The starting design is a helical minibinder of 79 residues that lays its third helix against a largely helical surface of the target, a phage tail assembly chaperone from Curvibacter (possibly one domain of it).

Target sequence: MNPTAIASAAATVATAAVPFTFDLPATFWIDVTLTTPGTQPDQVLPIEFKYRTREEMEALPADIEGKTDAEILGLLINDWKAPGRPFTPENVQLLISRFHRAPREIFDAYRDAHWNSKARAKN

Starting binder sequence: MTPREKAQKRVAEIHGKFMKEGPNLKDLQEIKNNIEQYGLQNLKVYILIEQMIHKAETMEKPPQEALALLREIQEILEE

Computed backbone of the complex, before any changes:
């Protein structure tokens, strides 16, 4: 948008510009689509992920050493919205057991939120 | 030859290539794209290969850590 169009849109939308800040939220929510078996529709699990800086992401290999898949997911996730199934180690293991692609699909969403912002910015 | 034996052979070939010529992005992506047919469903391995690919895309050359990752994949396939 050119400067004139921005000024006109600001008057129309009535939203103030937010000043730039270096203070990013510690967590963020992503709707993760999980593959379901057979002919059932895929399901969406809203997941609250922990944000990592560049340096924290570079340390991720060391942080996951010696951990199970469930423990690794516990490092990435702060919470989720699964009716009747709160975010606990037991329910993480249940998710992995029933949704065979869930660990990979969850990490893909986590990775895309941190590294693939160009693809996300494309509308 | 079984699918597992084919995967063992292919990973050994890629490891030998990395030893001789250094790691490369195309072969790392081959392993990632075929992780299920290689029998690599471990989340740790998946994360590590994604990190190697990310470093290769941003640093022009894959890091030498890719050799250690390939040895770990070979060990998993031999189990």
């Amino acid at each position: 948008m050119n400067p004139t169009a921005i000024a006109s849109a600001a008057a129309t939308v009535a939203t103030a510009a937010v000043p730039f800040t270096f203070d990013l939220p510690a967590t963020f929510w992503i709707d993760v689509t999980l593959t379901t078996p057979g002919t059932q529709p895929d399901q969406v699990l809203p997941i609250e992920f922990k944000y990592r800086t560049r340096e924290e992401m570079e340390a991720l290999p060391a942080d996951i050493e010696g951990k199970t898949d469930a423990e690794i997911l516990g490092l990435l996730i702060n919470d989720w919205k699964a009716p009747g199934r709160p975010f606990t180690p037991e329910n993480v293991q249940l998710l992995i057991s029933r949704f065979h692609r869930a660990p990979r699909e969850i990490f893909d969403a986590y990775r895309d939120a941190h590294w693939n912002s160009k693809a996300r910015a494309k509308n | 030859m079984t699918p597992r034996e084919k995967a063992q052979k292919r990973v050994a070939e890629i490891h030998g290539k990395f030893m001789k010529e250094g790691p490369n992005l195309k072969d790392l992506q081959e392993i990632k794209n075929n992780i299920e047919q290689y029998g690599l469903q471990n989340l740790k391995v998946y994360i590590l290969i994604e990190q190697m690919i990310h470093k290769a895309e941003t640093m022009e050359k894959p890091p030498q850590e890719a050799l250690a990752l390939l040895r770990e994949i070979q060990e998993i396939l031999e189990e």

Along that helix, binder Leu43, Ile47 and Leu48 meet mostly nonpolar side chains, while Tyr46 and Glu50 reach a charged patch around target Phe107. All structures and binding effects described here are computed predictions, and none is measured. Each mutant is built on and compared with the best design so far, called the baseline, and every replacement is in the binder.

The first mutant, p.Glu78Lys, reverses a charge on helix 4 that has no stable contact with the target. Predicted binding is essentially unchanged, and the baseline stays. The lysine finds no partner either.

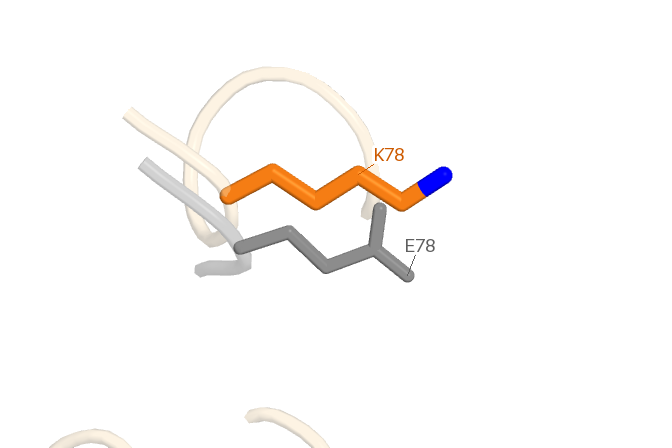
Close-up of p.Glu78Lys, with the old side chain gray and the new one orange; target residues, blue in these views, are too distant to appear. These views use one predicted model apiece and draw its polar contacts as dashes; the text goes by what most predictions agree on, which may be fewer bonds.

On helix 1, p.His15Phe replaces another residue that sits clear of the target. This is expected to hurt. Phenylalanine also stays out of contact, so the interface offers no explanation.

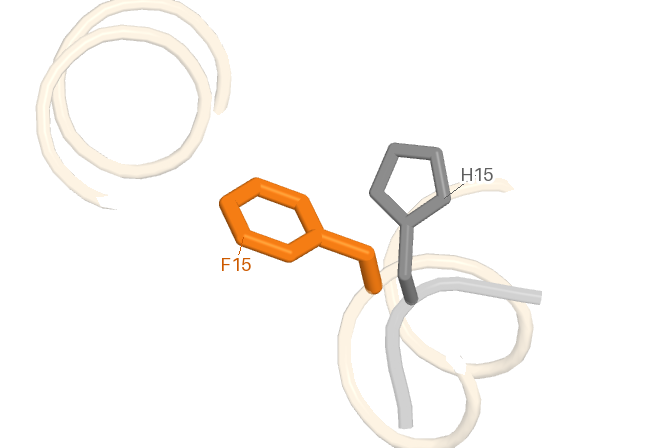
The site of p.His15Phe, with no target residue near enough to draw.

The pair p.Tyr46Glu and p.Glu50Asp alters helix 3. Tyr46 lies against target Arg104, Phe107 and Asp108, hydrogen bonding to the last, while Glu50 touches target Phe107 and forms a salt bridge with Arg111. Together the replacements are expected to hurt. Asp50 keeps the same partners, and Glu46 pairs with target Arg104 but loses Phe107 and Asp108. A salt bridge may be poor compensation for the ring's broad contact.

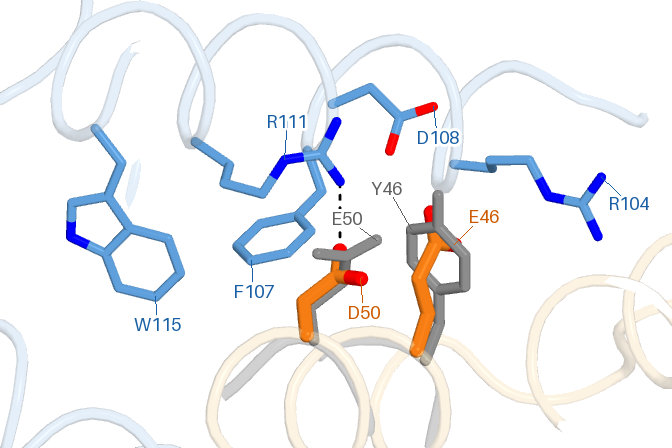
Replacements p.Tyr46Glu and p.Glu50Asp beside target Arg104, Phe107, Asp108 and Arg111.

Next come p.Lys32Gln, p.Leu43Val and p.Ile47Val. Lys32, on helix 2, lies near the like-charged target Arg111. Leu43 nestles among target Asp69, Ile72, Leu73 and Pro103, and Ile47 meets target Leu60, Ile64 and Phe107. The combination is expected to hurt badly. Both valines retain those neighbours and Gln32 grazes target Arg104, but binder Tyr46 loses its hydrogen bond. Shorter side chains may pack more loosely, although no single replacement can be blamed.

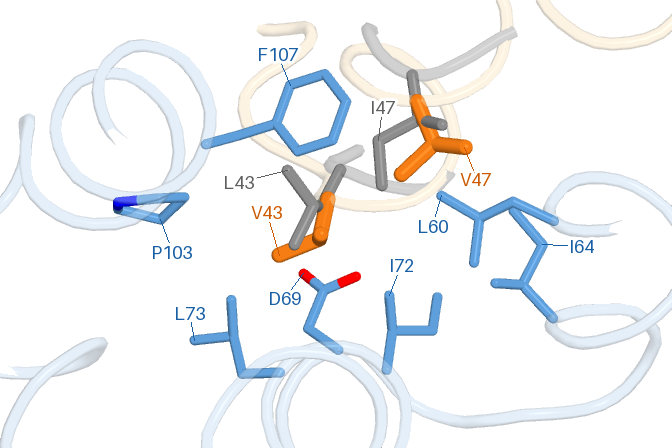
Replacements p.Leu43Val and p.Ile47Val among target Leu60, Ile64, Ile72, Leu73 and Phe107.

Another mutant combines p.Lys44Tyr, p.Gln51Phe and p.Glu78Lys. On helix 3, Lys44 touches target Ile64, while Gln51 hydrogen bonds to the backbone of target Met57 and touches Pro61 and Trp115. Glu78 has no partner. The set is expected to help, and all three enter the baseline. Phe51 rests against target Met57, Leu60, Pro61 and Trp115, though binder Ile47 leaves Leu60. Tyr44 adds target Glu65, and Lys78 remains free. Since p.Glu78Lys alone is neutral, the gain probably comes from packing by one or both rings.

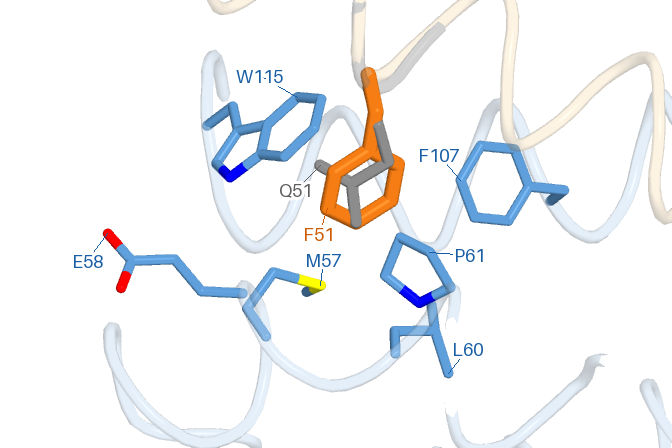
Replacement p.Gln51Phe with target Met57, Leu60, Pro61 and Trp115.

Now p.Leu43Thr and p.Phe51Ile alter two of those nonpolar contacts, alongside p.Glu57Gln at a helix 3 position off the interface. They are expected to hurt severely. Thr43 hydrogen bonds to target Asp69 but loses Leu73, Ile51 keeps only target Pro61, and Gln57 touches nothing. Reduced packing at both sites is the likely cause.

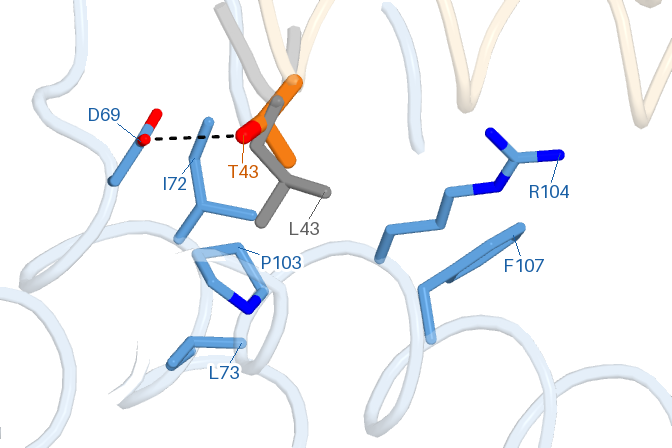
Replacement p.Leu43Thr facing target Asp69, Ile72, Leu73 and Pro103.

With p.Glu50Ser and p.Phe51Gln, the partner of target Arg111 changes, and the ring beside target Met57 and Leu60 reverts to glutamine. The expected effect is to hurt binding. Ser50 touches only target Phe107, while Gln51 regains its hydrogen bond to target Met57 but lacks contact with Leu60 and Pro61. That bond apparently cannot offset the lost packing and salt bridge.

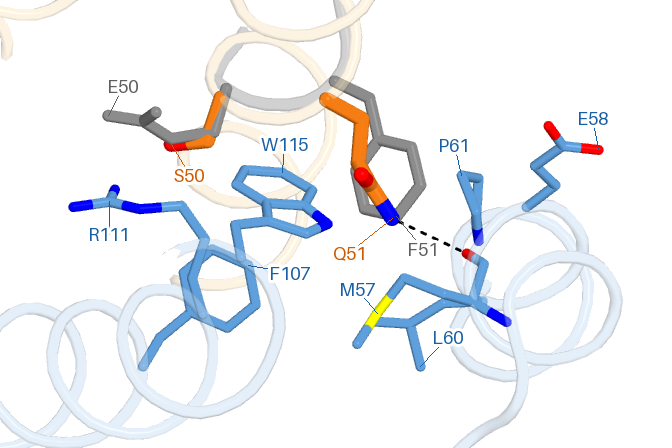
Replacements p.Glu50Ser and p.Phe51Gln near target Met57, Phe107, Arg111 and Trp115.

The replacements p.Tyr46Gly and p.Glu50Asn revisit the two residues that share target Phe107. This mutant, too, is expected to hurt. Gly46 makes no lasting contact, and Asn50 holds target Arg111 by a hydrogen bond instead of a salt bridge. Either loss could matter, as could glycine's tendency to destabilize helices.

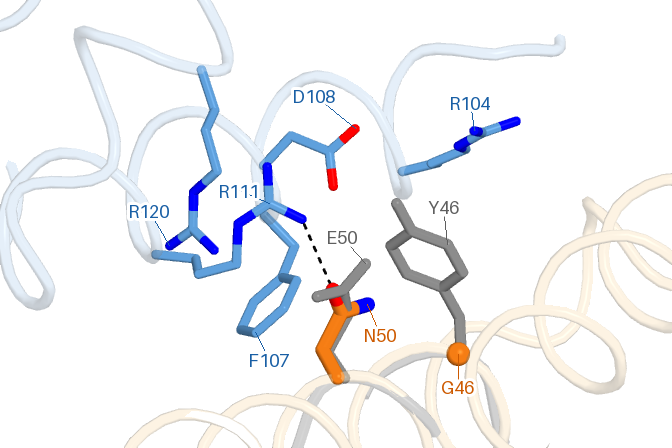
Replacements p.Tyr46Gly and p.Glu50Asn opposite target Arg104, Phe107, Asp108 and Arg111.

Three sites change in p.Glu36Asp, p.Leu43Tyr and p.His54Ile. Glu36 on helix 2 forms salt bridges with target Arg101 and Arg104, Leu43 occupies its pocket, and His54 on helix 3 touches target Trp115. The trio is expected to hurt. Asp36 pairs only with target Arg104, Tyr43 adds target Phe107 and a hydrogen bond to the Pro103 backbone, and Ile54 adds target Arg111. Binder Tyr46 loses its packing against target Asp108, so the new contacts may disturb the existing fit.

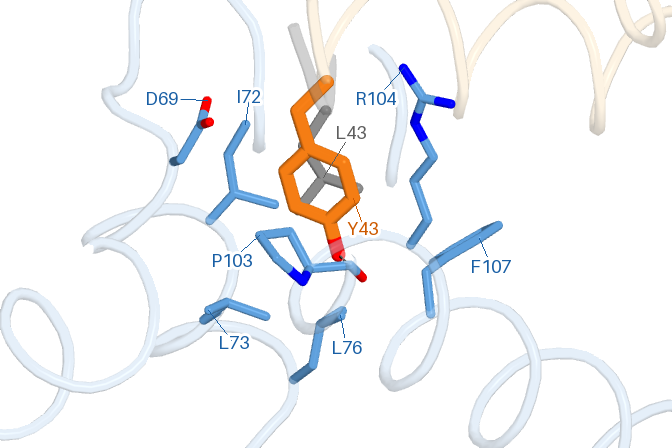
Replacement p.Leu43Tyr among target Asp69, Ile72, Leu73, Pro103 and Phe107.

In p.Ile53Glu, a helix 3 residue without a target partner becomes acidic. It is expected to hurt. Glu53 has no partner either, so contacts do not explain the result; perhaps isoleucine supports the binder's own fold.

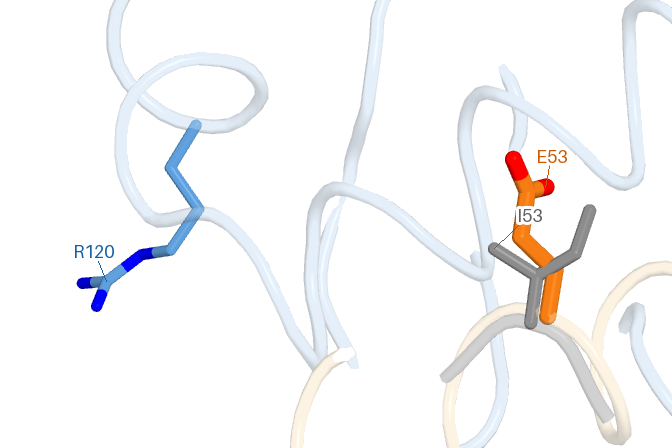
Replacement p.Ile53Glu with target Arg120.

The next mutant joins p.Gly16Trp, at a helix 1 position out of contact, to p.Glu36Lys, which reverses the charge facing target Arg101 and Arg104. It is expected to help greatly and becomes the baseline. Neither new side chain holds the target steadily. However, binder His15 now touches target Pro61, the backbone of binder Leu77 hydrogen bonds to target Arg104, and binder Lys32 is no longer near target Arg111. The benefit seems indirect, perhaps a better seating, and cannot be assigned to either replacement.

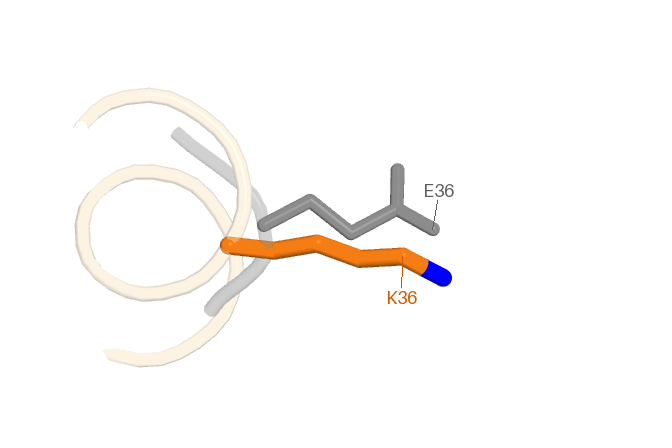
Replacement p.Glu36Lys, with the old binder overlaid on the new pose and no target residue within drawing range.

Consider p.Leu43Trp with p.Tyr46Asn, which change the pocket residue beside target Ile72 and the ring bonded to target Asp108. The pair is expected neither to help nor to hurt appreciably, and is not kept. The binder shifts: Trp43 meets target Pro103, Arg104 and Phe107, Asn46 is free, and binder Met19 reaches target Glu58. Tryptophan may partly cover the surface that tyrosine vacates.

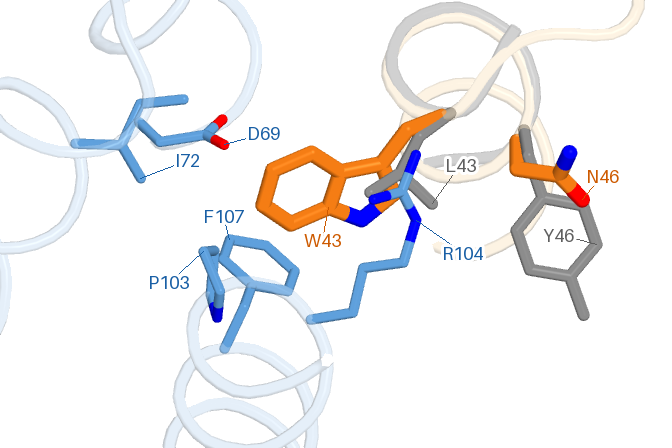
Replacements p.Leu43Trp and p.Tyr46Asn near target Pro103, Arg104 and Phe107, with the old binder overlaid on the new pose.

Alone, p.Phe51Arg replaces the ring lying against target Met57, Leu60, Pro61 and Trp115. Expect it to hurt a great deal. Arg51 forms a salt bridge with target Glu58 and hydrogen bonds to the Met57 backbone, but packs only against Pro61. The recent contacts of binder His15 and Leu77 also vanish. This patch appears to value nonpolar coverage above polar bonds.

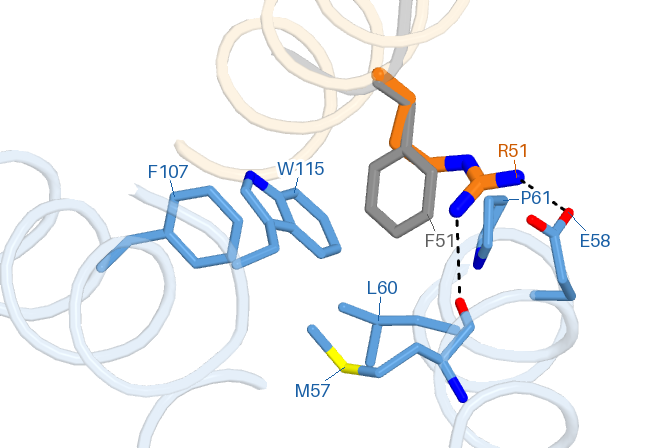
Replacement p.Phe51Arg beside target Met57, Glu58, Pro61 and Trp115.

Then p.His15Phe returns, with the histidine now touching target Pro61. Here it is expected to help, and it joins the baseline. Phe15 keeps that contact, and binder Trp16 settles against target Pro61 and Ala62. The contrast with its earlier result suggests that phenylalanine pays off only once helix 1 reaches the target.

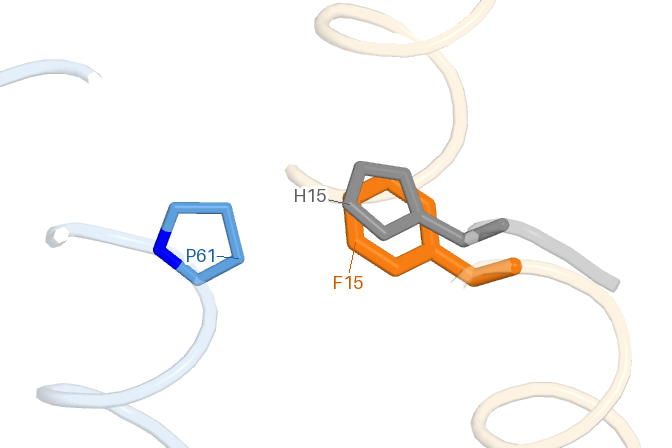
Replacement p.His15Phe next to target Pro61.

This time p.Leu43Trp comes alone, replacing the leucine among target Asp69, Ile72, Leu73 and Pro103. The change is expected to hurt. Trp43 keeps those neighbours and adds target Leu76, Phe107 and a hydrogen bond to the Pro103 backbone. The contacts show no clear penalty, but the bulky ring may be crowded while binder Tyr46 remains.

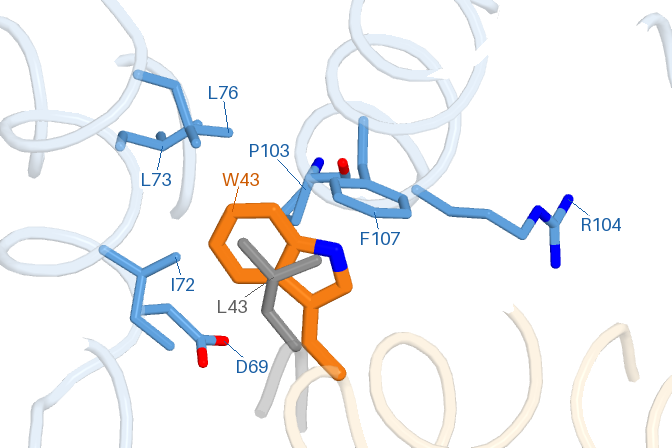
Replacement p.Leu43Trp among target Ile72, Leu73, Leu76, Pro103 and Phe107.

In the same pocket, p.Leu43Arg exchanges leucine for a long, positive side chain. It is likewise expected to hurt. Arg43 loses target Ile72 and Leu73 and approaches target Arg104, probably trading nonpolar packing for charge repulsion.

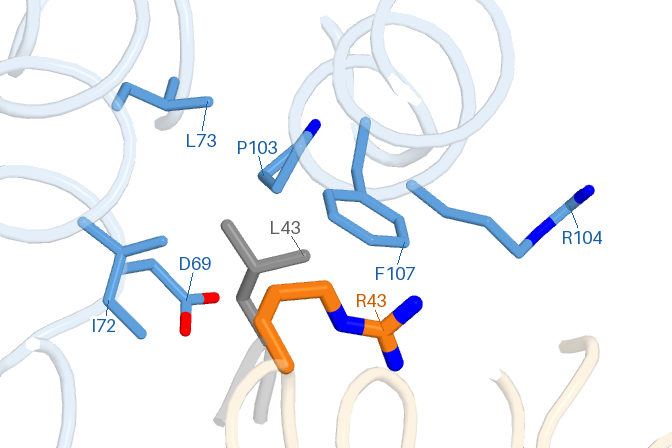
Replacement p.Leu43Arg with target Asp69, Ile72, Leu73, Pro103 and Arg104.

The best design therefore carries p.His15Phe, p.Gly16Trp, p.Glu36Lys, p.Lys44Tyr, p.Gln51Phe and p.Glu78Lys. It is predicted to bind far better than the start, with a confidently modelled interface.

Final binder sequence: MTPREKAQKRVAEIFWKFMKEGPNLKDLQEIKNNIKQYGLQNLYVYILIEFMIHKAETMEKPPQEALALLREIQEILKE

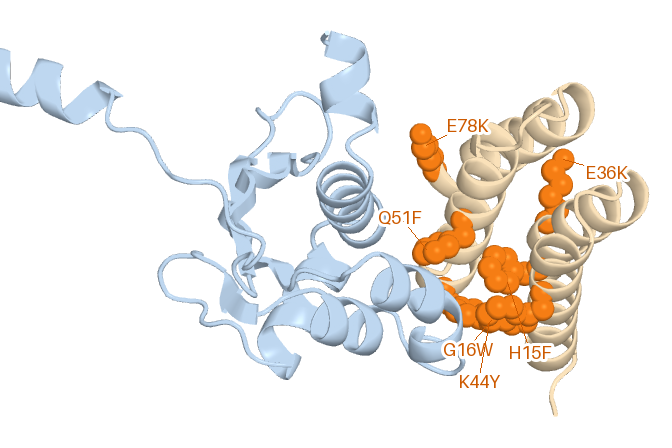
The final complex, with the target pale blue, the binder pale orange and side chains that differ from the start as orange spheres.

For this target, the predictions favor a largely nonpolar face on binder helix 3. It has phenylalanine at 51 against target Met57, Leu60, Pro61 and Trp115, and a medium-sized leucine at 43 beside target Ile72 and Leu73. Binder Tyr44, Ile47, Leu48 and His54 complete the face. At the charged patch, the favored design keeps an aromatic hydrogen bond donor at 46 for target Asp108 and glutamate at 50 for target Arg111, although neither position is varied alone. Binder Trp16 and Lys36 are favored as a pair, and Phe15 once helix 1 reaches target Pro61. The predictions argue against arginine at 43 or 51, tryptophan at 43 beside Tyr46, an acid at 53, and combinations that shrink the nonpolar side chains at 43, 47 and 51.